# Substitutions in a minibinder against the Methylococcus head-to-tail stopper

Target sequence: MDLEAVNAVCLSTFGEPVILWPDRTEPPPVHLTGIVSVPAGLERPGPMGAPRPEADPRLTVRSADLPAIHMGDPLKVRGVPYSIASRIDRLDGLTTLILRPR

Starting binder: MSIEELLEEFFRKRLGKVLSEEDFELVFEMIKTNFKLLLGEGESPEDYRKVLEEKGEKLVKNLKKLIKKEKKRKEEKN

Here is the predicted structure of the unmutated complex.
């Protein structure tokens, strides 16, 4: 069983569209798929059905799909703009980006 | 019931017939990893159950497609 392919299926199933550099022409926008999560330390949701407070979400993408980025670079998830605050290189071929709301 | 037992029950019931025990164990480890990436830390069994309700059958369907493709590809190599 090809475990890389299994991981790719999981990523495509749980992942969301991401647009890196959404308003740029050089380099142009890059379309990625990534898993978006909210760190546990920001778990103060409102009443059931209320919008959650703004948090510093994490975006996990395939390292092979991620171009050369710089901290502060813009991206959009679900139409919401973020800045890349930091980068965590994982050992499993994935990269996690910590996002800051813009 | 623990979060792992909840996930194992869901996926073994649906994938156990199409994967060897060895392959299931490997696939299940990848499934657990991706659930943790999605839900993060501090999640509850209810959060996992909600994701299973929303995406679990789709994941199973997509994994079955992959499994079928790999069997067909292996047959063509022979």
């Amino acid at each position: 069983m090809d475990l890389e392919a299994v991981n790719a299926v999981c990523l495509s199933t749980f992942g969301e569209p991401v647009i890196l550099w959404p308003d740029r022409t050089e380099p142009p926008p890059v379309h990625l798929t990534g898993i978006v999560s909210v760190p546990a330390g920001l778990e103060r949701p409102g009443p059931m059905g209320a919008p959650r407070p703004e948090a510093d979400p994490r975006l996990t993408v395939r390292s092979a799909d991620l171009p050369a980025i710089h901290m502060g670079d813009p991206l959009k998830v679900r139409g919401v703009p973020y800045s890349i605050a930091s980068r965590i290189d994982r050992l499993d071929g994935l990269t996690t980006l910590i996002l800051r709301p813009r | 019931m623990s979060i792992e037992e909840l996930l194992e029950e869901f996926f073994r019931k649906r994938l156990g017939k199409v994967l060897s025990e060895e392959d299931f164990e490997l696939v299940f480890e990848m499934i657990k990893t991706n659930f943790k990436l999605l839900l993060g830390e501090g999640e509850s069994p209810e959060d996992y159950r909600k994701v299973l309700e929303e995406k679990g059958e789709k994941l199973v369907k997509n994994l079955k497609k992959l499994i079928k493709k790999e069997k067909k590809r292996k047959e063509e190599k022979n």

All structures and outcomes here come from a prediction model rather than from measurement, and real binding may differ.

## L66F

With L66F, predicted binding is essentially unchanged. Leu66, in the binder's third helix, rests on target Ala5 and Val6, and phenylalanine also reaches Met1 and Val9. The wider hydrophobic contact brings no clear benefit, so the starting design remains the template.

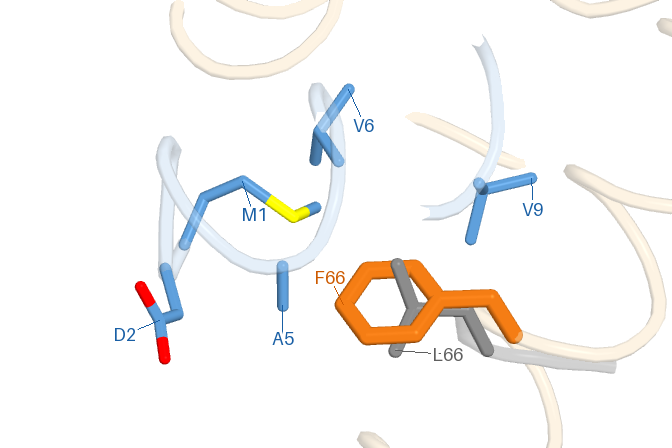
L66F near target Met1, Ala5, Val6 and Val9, with the old side chain gray, the new one orange and target residues blue. Each close-up shows one of several predicted models, with close polar atoms joined by dashes; the discussion ignores those that don't recur across predictions.

## L37Y, L38V, L59Y, I67L

Together these substitutions are predicted to impair binding. In the second helix, Tyr37 gains a hydrogen bond to target Arg90, but both it and the shorter Val38 lose target Ile35. In the third, Tyr59 loses target Thr13, while Leu67 settles against Met1. The lost packing may outweigh the new bond, and the template stays.

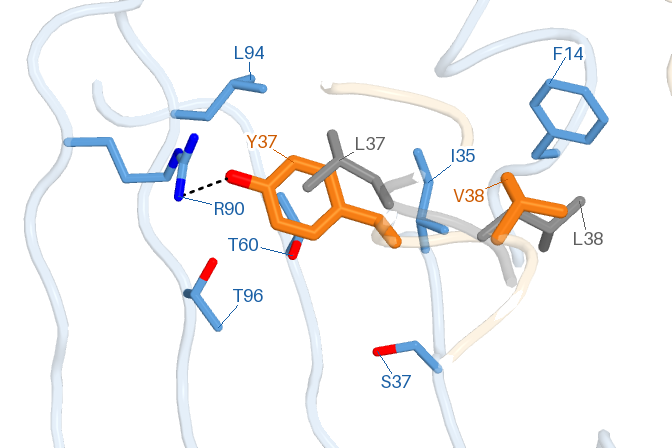
L37Y and L38V near target Phe14, Ile35, Thr60 and Arg90.

## I67K

I67K leaves predicted binding about the same and is not kept. Ile67 only grazes target Met1, and lysine makes no lasting contact, suggesting that this position contributes little.

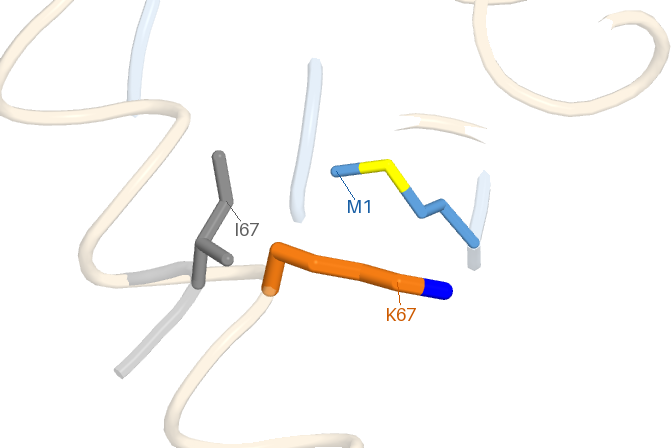
I67K beside target Met1.

## N34I, L66H

Computed binding hardly moves with this pair. Ile34 keeps the contacts with target Cys10 and Phe14 but cannot form asparagine's hydrogen bond to Asn7. His66 trades target Val6 for Met1 and Val9. The Asn7 bond appears dispensable, unless the two changes offset each other. Neither is kept.

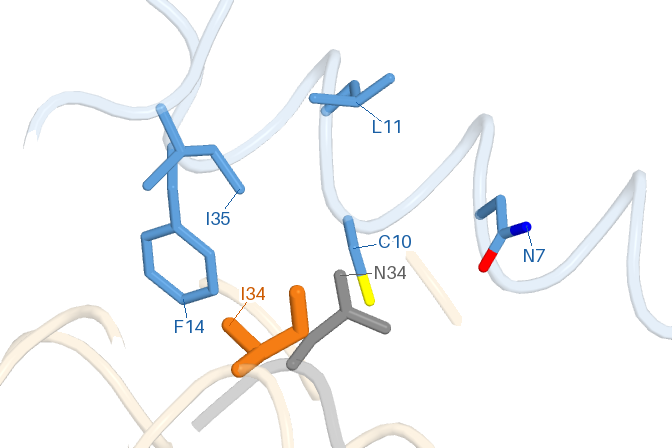
N34I near target Asn7, Cys10 and Phe14.

## L39T, L59S

Predicted binding is reduced in this variant, which is set aside. Leu59 covers target Val9, Cys10, Thr13 and Phe14, whereas the small, polar serine reaches only Phe14. Thr39 brushes target Ala40, where leucine had no stable contact. Uncovering the hydrophobic patch is the likelier cause, though neither substitution is tested alone.

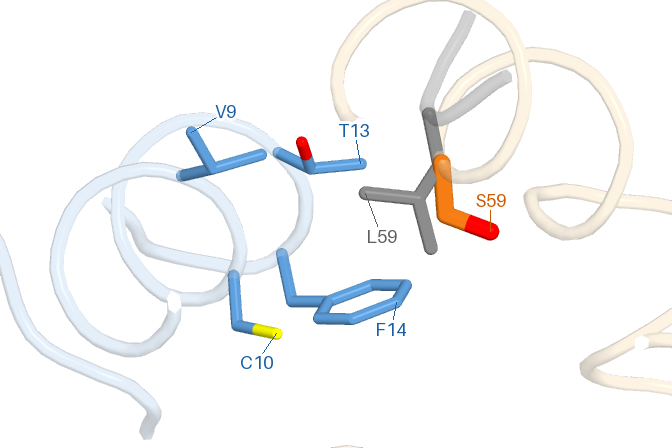
L59S near target Val9, Cys10, Thr13 and Phe14.

## M30A, L37I

This pair is predicted to improve binding and becomes the template. Ala30 keeps methionine's contact with target Val6 and gives up Asn7. Ile37 retains target Ile35, Thr60 and the backbone hydrogen bond to Ser37, and adds Arg90. Binder Asp23, Leu26 and Leu66 now meet target Met1, and Glu70 no longer sits near the like-charged target Asp2. A smaller residue at 30 may let the helix seat better, but the credit cannot be divided.

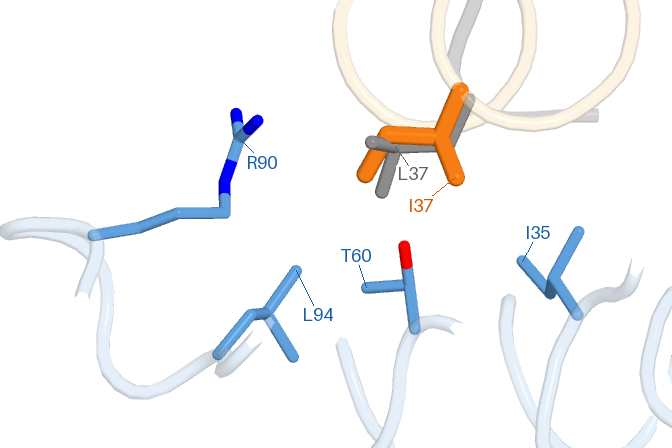
L37I near target Ile35, Thr60 and Arg90.

## L38Y

Computed binding goes up with L38Y, which is carried forward. Tyrosine lies against target Phe14 and Ile35, as leucine did. Binder Asn34 gains contact with target Ile35, while Lys58 and Asn62 lose Thr13. The broad aromatic ring plausibly covers the same hydrophobic surface more fully.

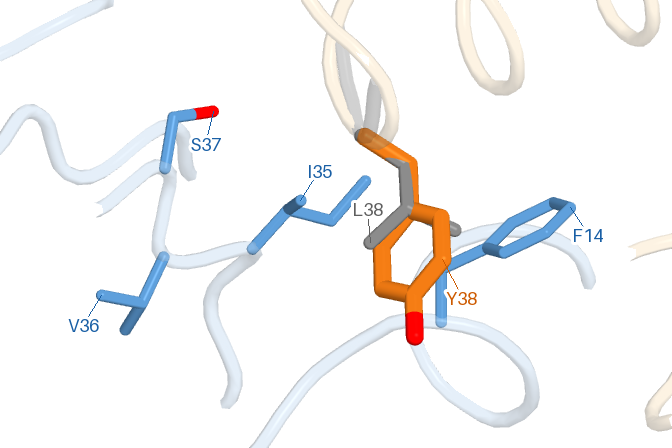
L38Y near target Phe14 and Ile35.

## L26Q, A30H, I31K, E70D

These substitutions are predicted to diminish binding sharply, and the template stays. Gln26 loosens leucine's hold on target Leu3, which the bulkier His30 now contacts, and Asp70 loses target Met1. Ile31 only skimmed target Cys10, whereas Lys31 meets Val6, hydrogen-bonds to Asn7 and forms a salt bridge with Asp92. The binder shifts, and its Val27 leaves target Val6. The new polar bonds seem a poor exchange for the original fit.

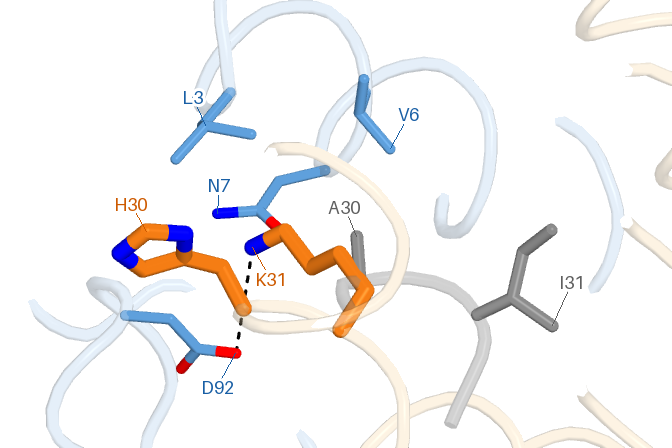
I31K and A30H near target Leu3, Val6, Asn7 and Asp92, with the old binder laid onto the new pose.

## L26D, I37Y, Y38R, I67Y

Computed binding goes down steeply in this variant, so it is dropped. Asp26 largely gives up target Leu3. Tyr37 adds target Leu94 and a hydrogen bond to Asp92, Arg38 still reaches Phe14 and Ile35, and Tyr67 stays on Met1. Placing charges at 26 and 38 against hydrophobic surface is probably costly, although no single cause is isolated.

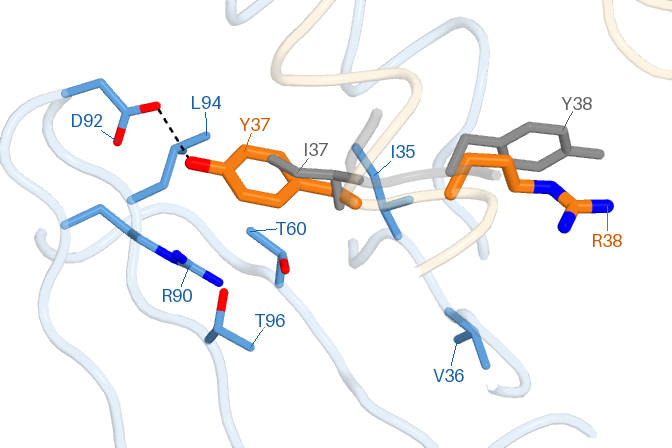
I37Y and Y38R near target Ile35, Thr60, Arg90, Asp92 and Leu94.

## L19I, D23E, N34K, K55N

Predicted binding is greatly reduced by this set, and the template is retained. Ile19, in a loop, and Glu23 both draw back from target Met1, losing the hydrogen bond Asp23 made to its backbone. Lys34 abandons target Asn7, Cys10, Phe14 and Ile35 for Leu94, and Asn55 keeps Phe14 but loses Thr13. Since the earlier Ile34 was tolerated without the Asn7 bond, lost packing is the more likely problem at 34.

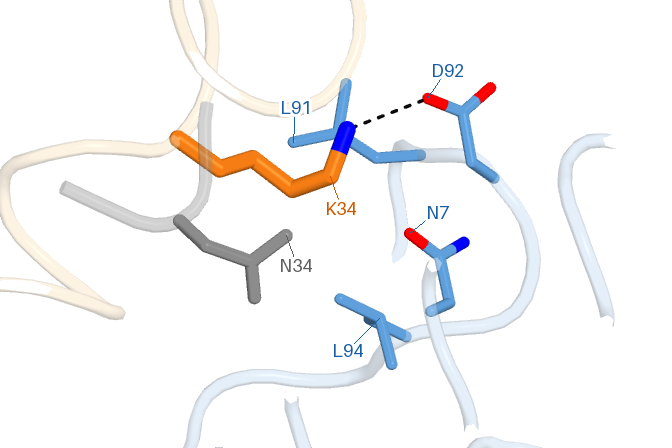
N34K near target Asn7, Asp92 and Leu94, with the old binder laid onto the new pose.

## A30N

A30N alone is predicted to impair binding severely and is not kept. Alanine sits lightly against target Leu3, Val6, Asn7 and Cys10, while asparagine presses on Val6 and hydrogen-bonds to Asn7. Binder Asp23 loses target Met1, and Asn34 loses target Ile35. A larger polar group may be hard to bury where the helix runs so close to the target.

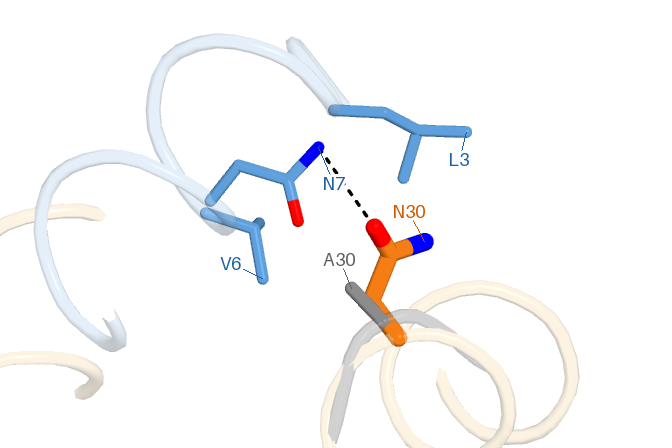
A30N near target Leu3, Val6 and Asn7.

## L59F

With L59F, computed binding goes down markedly, so leucine stays. Phenylalanine touches the same target residues, Val9, Cys10, Thr13 and Phe14, and binder Asn34 loses target Ile35. These contacts do little to explain the drop. Taken with the tyrosine and serine variants, it suggests a site suited to leucine's size and shape.

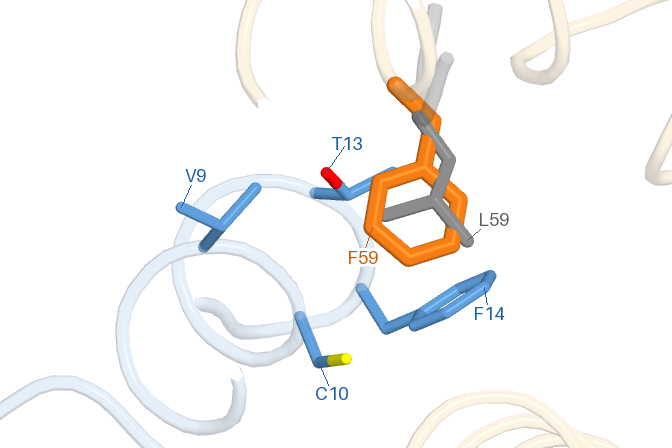
L59F near target Val9, Cys10, Thr13 and Phe14.

## F35Y

F35Y is predicted to diminish binding substantially, leaving the template as it is. Both rings contact target Phe14, and binder Asn34 again loses target Ile35. The contacts give no clear cause, but the added hydroxyl may crowd the site or be buried without a partner.

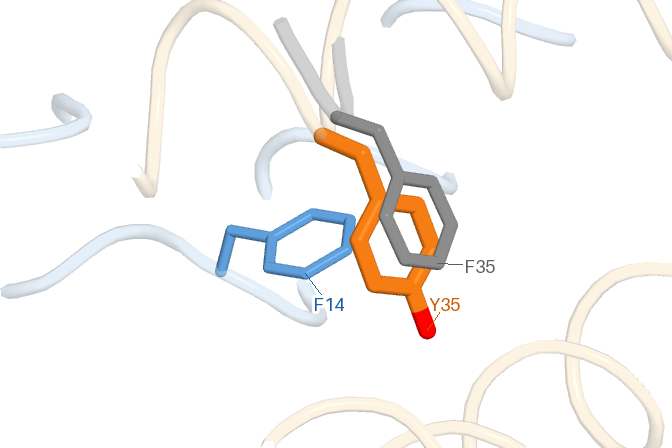
F35Y beside target Phe14.

## V27F, L63A

Predicted binding is reduced by this pair, which is not carried forward. Phe27 adds target Val9 to valine's contacts with Met1 and Val6, while Ala63 nearly lets go of Val9. Binder Leu59 also loses target Phe14. Bulk added on the second helix apparently does not replace that removed from the third.

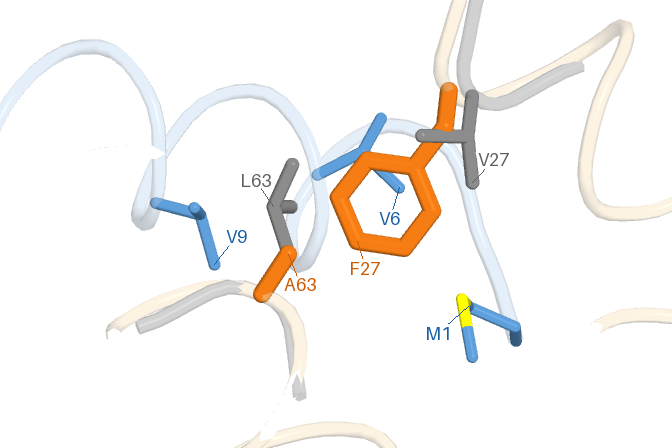
V27F and L63A near target Met1, Val6 and Val9.

## F35I, I37V, L63F, L66F

This combination is predicted to boost binding strongly and becomes the template. Binder Ile35 keeps the contact with target Phe14. Val37 holds target Ile35 and Thr60, releases Arg90 and makes a backbone hydrogen bond to Ser37. Phe63 extends from target Val9 to Val6 and Cys10, while Phe66 keeps Met1, Ala5 and Val9 but leaves Val6.

Smaller side chains on the second helix and larger ones on the third may fit the target's helix more evenly. L66F made no clear difference on the starting design, so the gain probably depends on the other substitutions or on their combination.

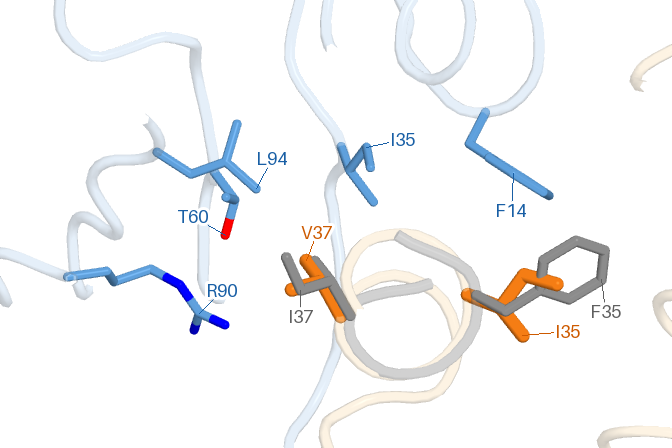
I37V and F35I near target Phe14, Ile35, Thr60 and Arg90.

## A30P, N62L

Computed binding goes down with these two substitutions, and neither is kept. Pro30 adds target Leu3 to alanine's contact with Val6, but binder Leu26 loses target Asp2 and Leu3. Leu62 replaces a hydrogen bond to target Thr13 with glancing contacts at Val9, Ser12 and Thr13. Proline's tendency to distort helices and the lost bond could each contribute.

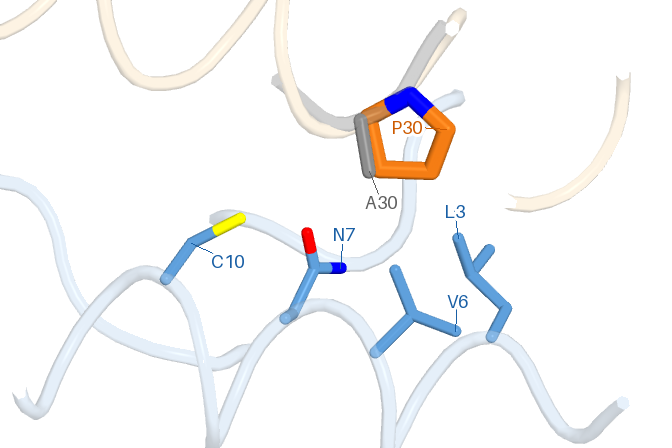
A30P near target Leu3, Val6, Asn7 and Cys10.

## What the predictions favor

The best design carries M30A, F35I, L37V, L38Y, L63F and L66F. Its modelled interface is confident, and its predicted binding is far better than the starting design's.

Final binder: MSIEELLEEFFRKRLGKVLSEEDFELVFEAIKTNIKVYLGEGESPEDYRKVLEEKGEKLVKNFKKFIKKEKKRKEEKN

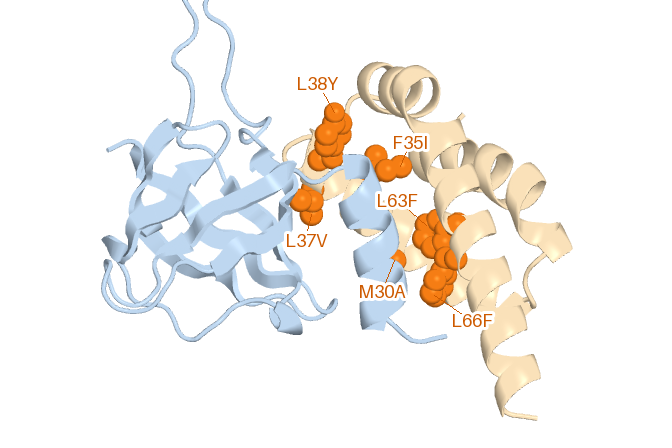
The final complex, with the target pale blue, the binder pale orange and side chains that differ from the start as orange spheres.

The predictions favor close hydrophobic cover of the target's N-terminal region. Binder Leu26, Val27 and a small Ala30 gather around target Val6, with Leu26 also covering Leu3. Phe63 and Phe66 together span target Met1, Ala5, Val6, Val9 and Cys10. Target Phe14 is enclosed by binder Asn34, Ile35, Tyr38 and Leu59, with leucine preferred at 59 and tyrosine at 38. A compact, branched residue at 37 suits target Ile35 and Thr60.

Polar contacts supplement this packing, including binder Asn34 with target Asn7, Asn62 with Thr13 and Glu41 with Arg90. Extra hydrogen bonds or salt bridges, however, do not ensure better predicted binding. The clearest things to avoid are asparagine at 30, tyrosine at 35 and phenylalanine at 59. Combined variants also argue, less firmly, against polar residues at 26, lysine at 34, tyrosine at 37, arginine at 38 and very small side chains at 59 or 63.